The starting design was a 114-residue nanobody (VHH) set against a largely helical patch of a bacterial protein annotated as having membrane fusogenic activity.

Target sequence: MASVAEFIELRESIEALAGQITLSVKNKAVQDSKDRLEEANRKLETLKSMVASDVQVIVADRLSRQLTGLSAKVETMAAKKPARKTAAKKKEPGATG

Starting nanobody: QVQLQESGGGLVQAGGSLRLSCAASGSISSSDYMGWYRQAPGKQREFVAISSAGFTLYAGSVKGRFTISRDNAKNTVYLQMNSLEPEDTAVYYCNVIDDDDSYWGQGTQVTVSA

Folding the sequences together gives this model.
């Protein structure tokens, strides 16, 4: 039986991953962004399976929408080709703020 | 402010189907949540299914057997319950969540006999 504490821990973990994905997209780190998004989506599925209250429904919906938005940003970033193959990793403005 | 009227409960044999309906009075936006919880005797109320624009969620125990749908023109949510099992026996409560509050119906009894 899942507890409210377990739900909260998962929510916080997903929120931390969402922040990390946001930074990874700004840094144009394609594989790191994809890896963190996959982990966040796995945790979201576990969190959805634990929903037992109205508050938890709202949280699951909010996190779902947040990760869908991040997924779109990761896809857009991953579709762009680097302008220079040999250049060191550059920090460019690429994410919306 | 929102009043809920459930219908469609009853007695059915295992393997059978029922369709629950819940009509809401008042203003309900497509972004508000409409759904179902249930409570069996001696157990805590448990989540069954909920629907909002762009978001639908089912409890694992009913996924694949139950389908939630809405008629926004009628402010009505439906729960189609197929492949019913005795463990589905409960009072089913309609639930609406808007920006400010959560509303509950009076419940409709569903009894699934072996």
């Amino acid at each position: 039986m899942a507890s409210v504490a377990e739900f909260i821990e998962l929510r916080e973990s997903i929120e931390a991953l969402a922040g990390q994905i946001t930074l990874s997209v700004k840094n144009k780190a394609v594989q790191d962004s994809k890896d963190r998004l996959e982990e966040a989506n796995r945790k979201l599925e576990t969190l959805k399976s634990m929903v037992a209250s109205d508050v938890q429904v709202i949280v699951a919906d909010r996190l779902s929408r947040q990760l869908t938005g991040l997924s779109a940003k990761v896809e857009t970033m991953a579709a762009k080709k680097p302008a220079r193959k040999t250049a060191a990793k550059k920090k460019e403005p690429g994410a919306t703020g | 402010q929102v009043q809920l009227q459930e219908s469609g409960g009853g007695l059915v044999q295992a393997g059978g189907s029922l369709r629950l309906s819940c009509a809401a009075s008042g203003s309900i936006s497509s972004s508000d949540y409409m759904g179902w919880y249930r409570q069996a005797p001696g157990k805590q109320r448990e989540f069954v299914a909920i629907s909002s624009a762009g978001f639908t969620l089912y409890a694992g125990s009913v996924k694949g057997r139950f389908t939630i749908s809405r008629d926004n023109a009628k402010n009505t949510v439906y729960l189609q319950m197929n492949s019913l099992e005795p463990e589905d026996t409960a009072v089913y409560y309609c639930n609406v969540i808007d920006d400010d509050d959560s509303y509950w119906g009076q419940g409709t009894q569903v009894t699934v006999s072996a």

Residues are numbered sequentially along each chain, not by an antibody scheme. The binder's Tyr33 (CDR1), Phe47 (framework) and Ile50 (CDR2) gathered around target Val57, while Phe55 and Leu57 of CDR2 covered the neighbouring surface. Binder Tyr37 (framework), Asn95 and Ser102 (both CDR3) formed hydrogen bonds to target Asp54. All structures and effects described here come from computational prediction, and none was confirmed by experiment.

## Design 1: serine 52

Serine 52 in CDR2, which only grazed target Arg65, was mutated to arginine. Predicted binding was stronger, and this became the best design so far. Arg52 formed a salt bridge with target Asp61. That pairing probably outweighed both the nearby positive charge of target Arg65 and the loss of a hydrogen bond from binder Tyr37 to target Asp54.

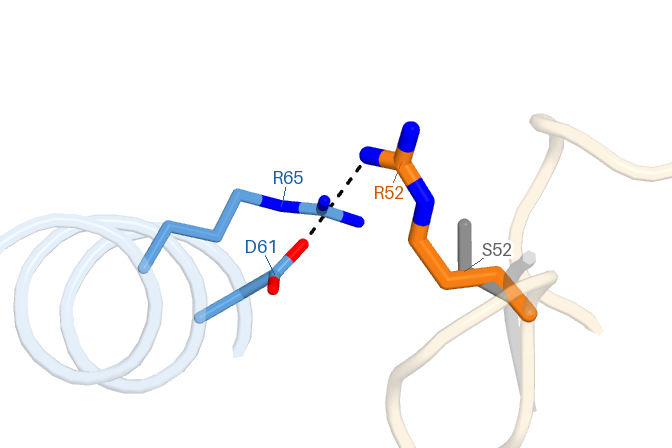
Serine 52 to arginine near target Asp61 and Arg65, with the old side chain gray, the new one orange and target residues blue. These views use one predicted model apiece and draw its polar contacts as dashes; the description keeps to bonds found in a majority of the models.

## Design 2: serine 102

Serine 102 in CDR3, a hydrogen-bond partner of target Asp54, was changed to alanine. The predicted effect was negative, and serine stayed. The variant could not be placed reliably, but alanine lacks a hydroxyl, so the carboxylate presumably lost a useful donor.

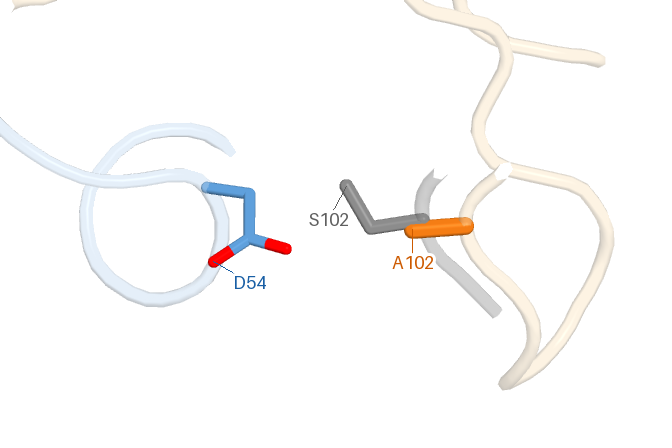
Serine 102 to alanine, with target Asp54.

## Design 3: isoleucine 50

The mutation of isoleucine 50 to leucine altered a CDR2 residue that rested against target Val57. Predicted binding was much weaker than for the best design so far, with no dependable pose. The two side chains are isomers, which suggests that the position of the branch mattered to the fit.

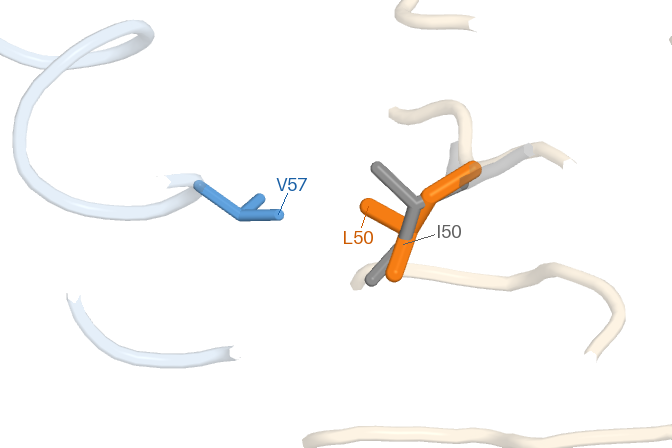
Isoleucine 50 to leucine, beside target Val57.

## Design 4: phenylalanine 55

Phenylalanine 55 in CDR2 lay across Ala60, Asp61 and Ser64 of a target helix and was mutated to valine. This had a strongly negative predicted effect and left the binder's placement uncertain. Valine was probably too short to cover the surface spanned by the ring.

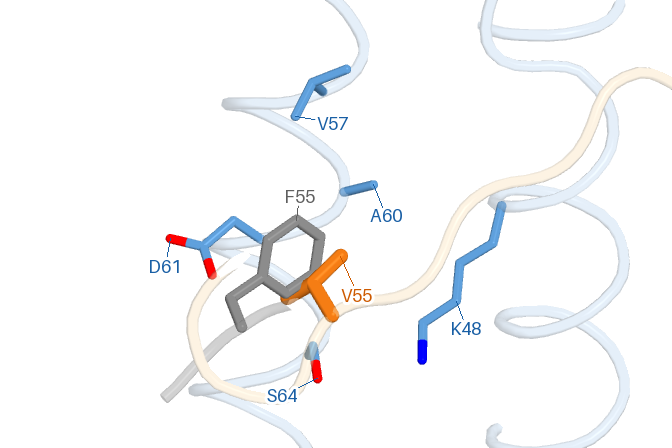
Phenylalanine 55 to valine, near target Ala60, Asp61 and Ser64.

## Design 5: tyrosine 33 and arginine 52

Tyrosine 33 to leucine was combined with arginine 52 back to serine. The tyrosine had contacted target Val57, Ile58 and Asp61, hydrogen bonding to the last, which was also the arginine's salt-bridge partner. Predicted binding was far weaker, and no reliable complex emerged. Removing both polar links to Asp61 may explain this, although the leucine's own effect was not isolated.

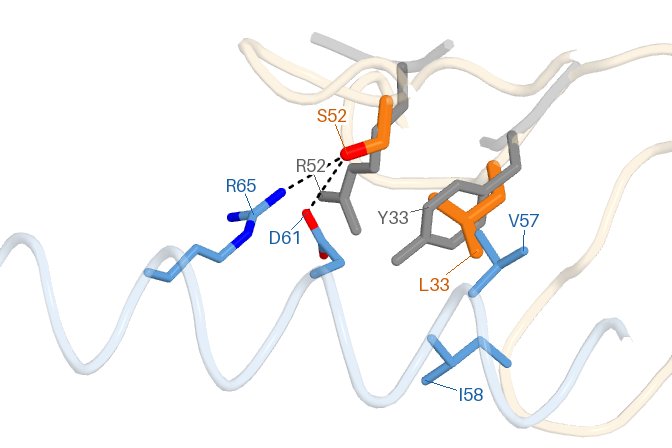
Tyrosine 33 to leucine and arginine 52 to serine, with target Val57, Ile58, Asp61 and Arg65.

## Design 6: tyrosine 33

Tyrosine 33 to lysine replaced the CDR1 ring that met target Val57, Ile58 and Asp61. The predicted effect was large and negative, and the new contacts could not be assigned. Lysine could in principle pair with the aspartate, but a flexible, charged chain was probably a poor cover for the two hydrophobic residues.

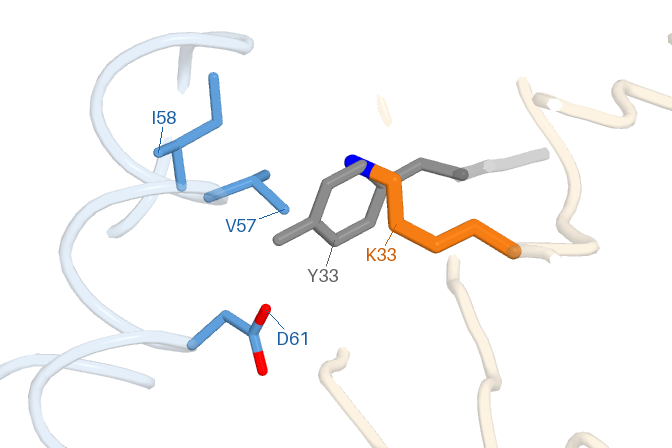
Tyrosine 33 to lysine, with target Val57, Ile58 and Asp61.

## Design 7: tyrosine 33 and isoleucine 50

Two binder residues touching target Val57 were mutated together, tyrosine 33 to tryptophan and isoleucine 50 to valine. Binding was predicted to be much weaker, without a trustworthy pose. Tryptophan may have crowded the helix, or valine may have left a gap, but the pair could not distinguish these explanations.

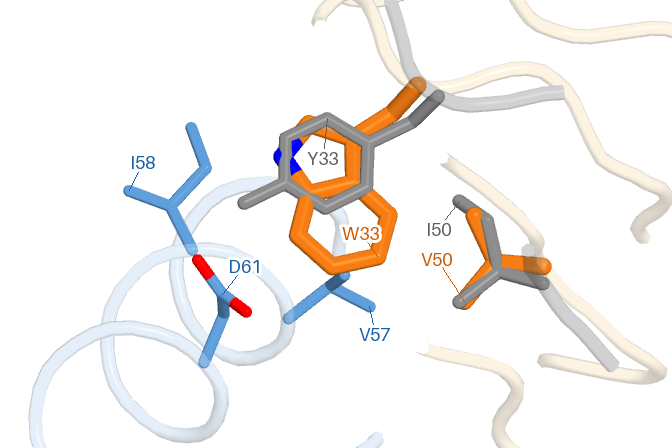
Tyrosine 33 to tryptophan and isoleucine 50 to valine, near target Val57, Ile58 and Asp61.

## Design 8: phenylalanine 55

Phenylalanine 55 to methionine exchanged the ring over target Ala60, Asp61 and Ser64 for a flexible chain. The predicted effect was strongly negative, and the complex was poorly defined. Together with the valine result, this suggested that hydrophobicity alone was insufficient and that the flat ring mattered.

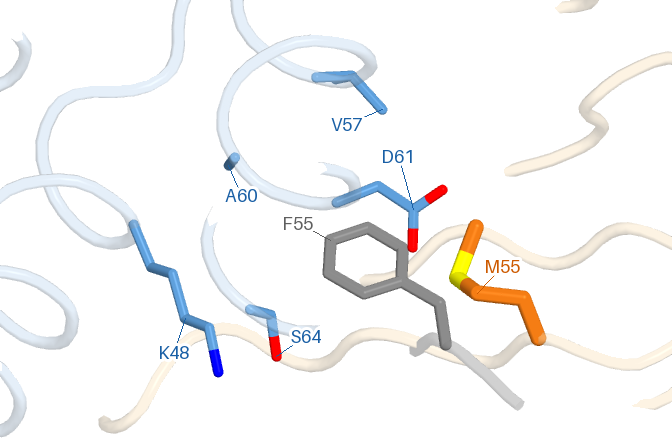
Phenylalanine 55 to methionine, with target Ala60, Asp61 and Ser64.

## Design 9: threonine 56 and aspartate 101

Threonine 56 to isoleucine in CDR2 was paired with aspartate 101 to glutamate in CDR3. Neither original residue touched the target consistently. The predicted effect was positive, and both mutations joined Arg52 in the best design so far. The new residues made no stable contact either, so the contacts did not explain the gain, and neither mutation could be credited alone.

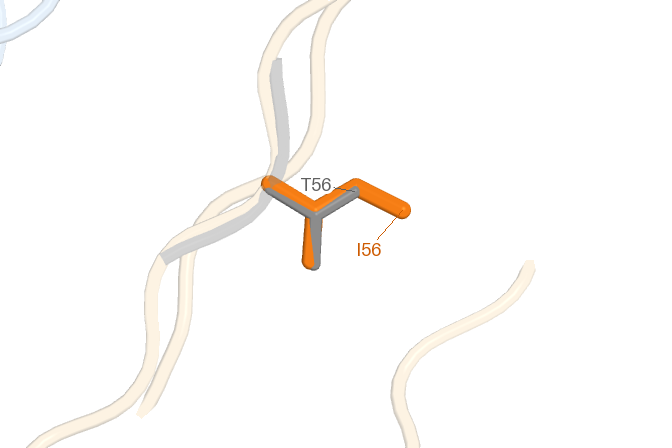
Threonine 56 to isoleucine, with no target residue near enough to show.

## Design 10: leucine 57

Leucine 57 in CDR2, which leaned on target Lys48 and Val51, was mutated to arginine. Predicted binding became much weaker than for design 9. No pose could be trusted, but arginine would probably bring a positive charge near the lysine while disrupting nonpolar contact with the valine.

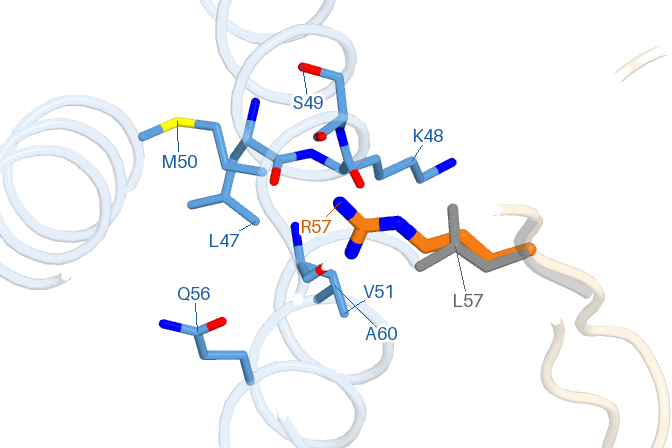
Leucine 57 to arginine, overlaid on the earlier design's pose near target Lys48 and Val51.

## Design 11: phenylalanine 55 and isoleucine 97

This design combined phenylalanine 55 to tyrosine with isoleucine 97 to valine. The ring had covered target Ala60, Asp61 and Ser64, and the CDR3 isoleucine had rested on target Asp54. The predicted effect was strongly negative, with no reliable placement. The added hydroxyl, the shortened side chain or both could have been responsible.

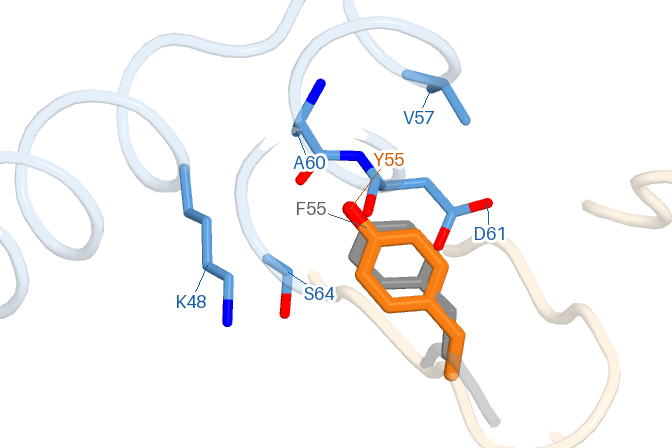
Phenylalanine 55 to tyrosine, overlaid on the earlier design's pose near target Ala60, Asp61 and Ser64.

## Design 12: phenylalanine 55

Phenylalanine 55 to tyrosine was next made alone, at the same contact with target Ala60, Asp61 and Ser64. Predicted binding was again far weaker and the pose uncertain, so this mutation sufficed for a large loss without the change at position 97. The site may lack room or a suitable partner for a hydroxyl.

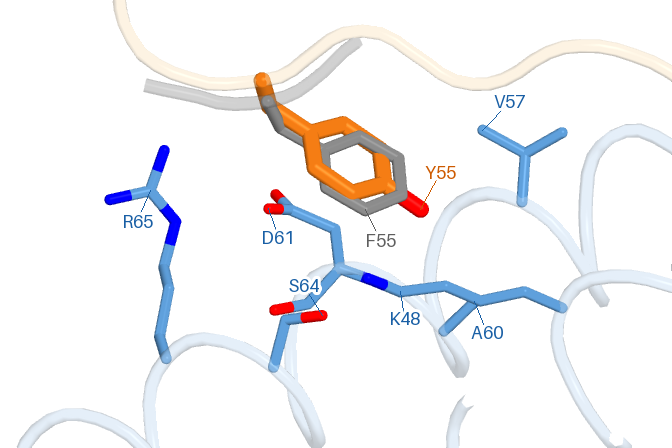
Phenylalanine 55 to tyrosine, near target Ala60, Asp61, Ser64 and Arg65.

## Design 13: isoleucine 50

Isoleucine 50, in contact with target Val57, was mutated to aspartate. A large negative effect was predicted, and the binder had no well-defined position. Burying a carboxylate against valine is costly, and the earlier leucine result suggested that this site needed isoleucine's shape as well as its nonpolar character.

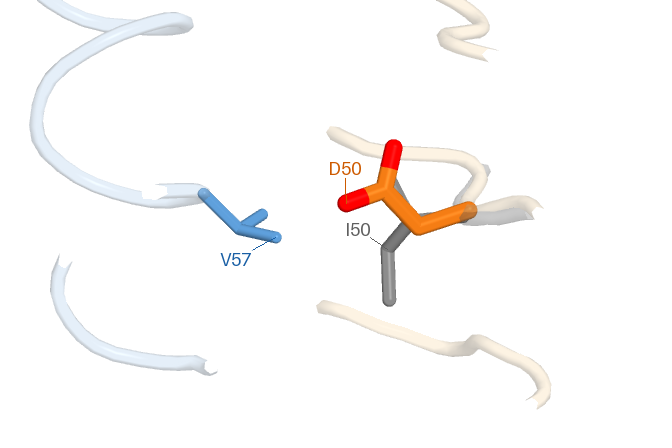
Isoleucine 50 to aspartate, overlaid on the earlier design's pose beside target Val57.

## Design 14: tyrosine 33

Tyrosine 33 to phenylalanine removed the hydroxyl that bonded to target Asp61. Predicted binding was essentially unchanged, and the best design so far kept tyrosine. Phe33 still contacted target Val57, Ile58 and Asp61, and binder Asp100 gained contact with target Ile58. The six-membered ring therefore seemed more important than the hydrogen bond.

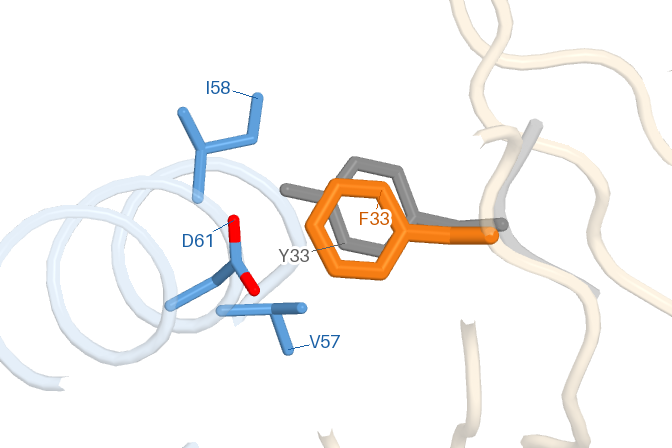
Tyrosine 33 to phenylalanine, with target Val57, Ile58 and Asp61.

## Design 15: tyrosine 33

Tyrosine 33, spanning target Val57, Ile58 and Asp61, was then mutated to histidine. The predicted effect was negative. His33 kept the contact and hydrogen bond with Asp61 but lost both hydrophobic neighbours, although binder Ile97 now reached target Ile58. The smaller, more polar ring apparently gave up the more valuable part of tyrosine's role.

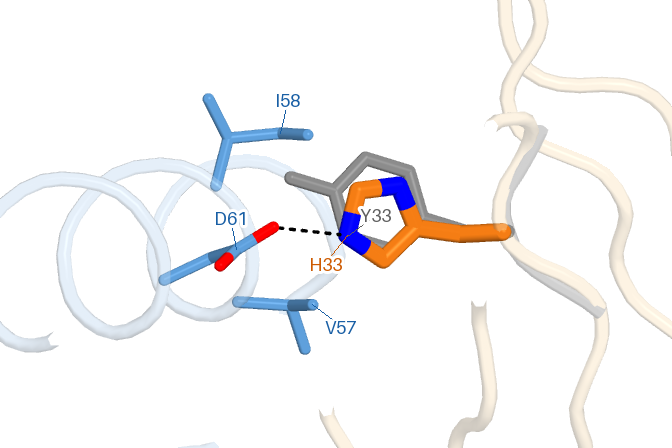
Tyrosine 33 to histidine, with target Val57, Ile58 and Asp61.

## Design 16: alanine 53

Alanine 53 in CDR2 was mutated to isoleucine. Its backbone had bonded to target Arg65 at the start, but it had no consistent contact in the best design so far. Predicted binding was stronger, and the mutation was carried forward. The Ile53 backbone bonded to target Arg65, and binder Tyr37 and Asn95 regained hydrogen bonds to target Asp54. Since none of these involved the new side chain, it may have acted indirectly by settling the loop.

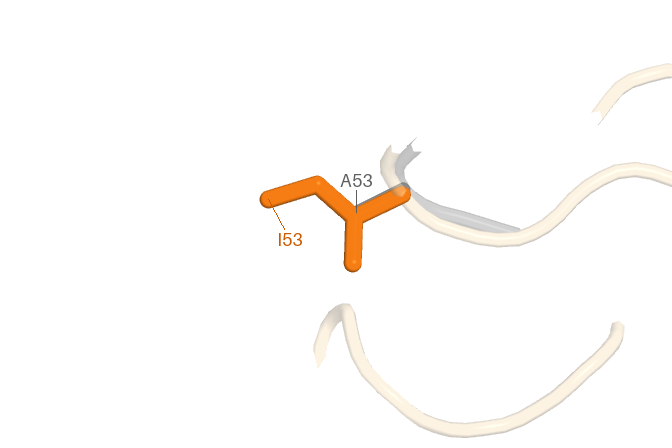
Alanine 53 to isoleucine, with no target residue drawn.

## Design 17: arginine 52 and asparagine 95

Arginine 52 to glutamine was combined with asparagine 95 to aspartate. The arginine had paired with target Asp61, and the CDR3 asparagine had hydrogen bonded to target Asp54. Relative to design 16, predicted binding was much weaker, with no credible pose. Losing the salt bridge and placing a negative charge beside Asp54 were both plausible causes, and they were not separated.

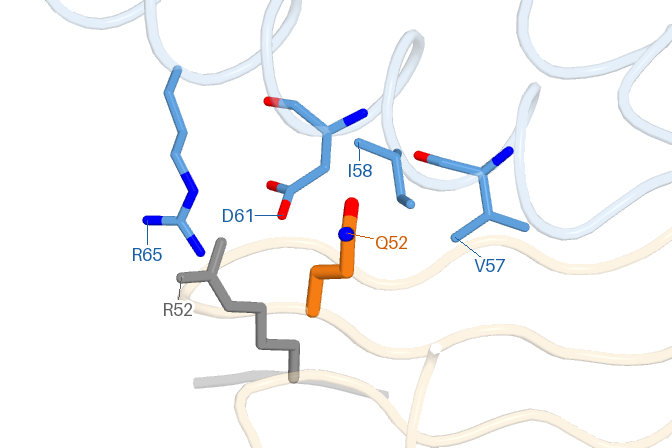
Arginine 52 to glutamine, overlaid on the earlier design's pose near target Asp61 and Arg65.

## Design 18: aspartate 100

Aspartate 100 in CDR3, which just brushed target Ile58, was mutated to glutamate. The predicted effect was negative, and aspartate was retained. Glu100 made no lasting target contact, while binder Tyr37 gained a hydrogen bond to the backbone of target Ser53. These changes did not readily account for the loss.

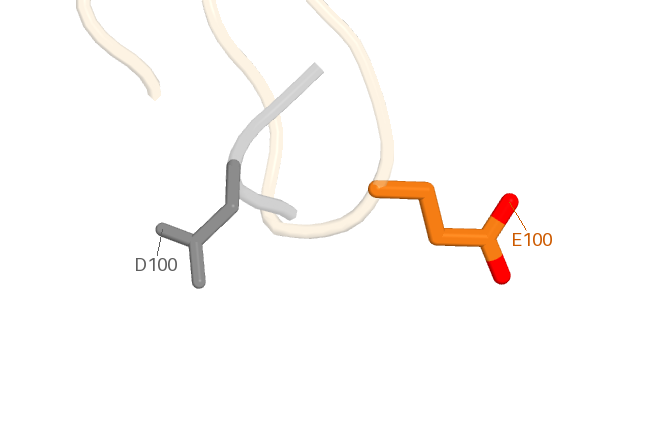
Aspartate 100 to glutamate, with the old binder overlaid on the new pose and no target residue near enough to show.

## The final design and the target's preferences

Design 16 was the best overall, carrying serine 52 to arginine, alanine 53 to isoleucine, threonine 56 to isoleucine and aspartate 101 to glutamate. Its predicted binding was much stronger than that of the starting design, and its interface was modelled with moderate confidence.

Final nanobody: QVQLQESGGGLVQAGGSLRLSCAASGSISSSDYMGWYRQAPGKQREFVAISRIGFILYAGSVKGRFTISRDNAKNTVYLQMNSLEPEDTAVYYCNVIDDDESYWGQGTQVTVSA

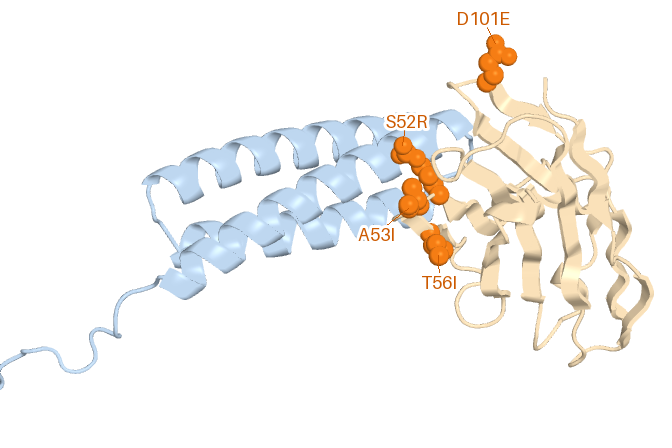
The final complex, with the target pale blue, the binder pale orange and side chains that differ from the start as orange spheres.

The predictions favoured a closely fitted nonpolar surface around target Val57 and along its helix. On the binder, this meant tyrosine or phenylalanine at 33, isoleucine at 50, phenylalanine at 55 and leucine at 57, alongside Phe47, which was never varied. They also favoured complementary partners for the target's aspartates: binder Arg52 for Asp61, and the neutral donors Tyr37, Asn95 and Ser102 for Asp54, with binder Ile97 packed alongside. Isoleucine at 53 and the pair Ile56 and Glu101 were preferred for less evident reasons.

The predictions argued against charged residues at binder positions 33, 50 and 57, histidine at 33, loss of the hydroxyl at 102 and a longer acid at 100. Even conservative exchanges, such as leucine at 50 or tyrosine at 55, were strongly disfavoured, so the target appeared to select for side-chain shape as well as chemistry.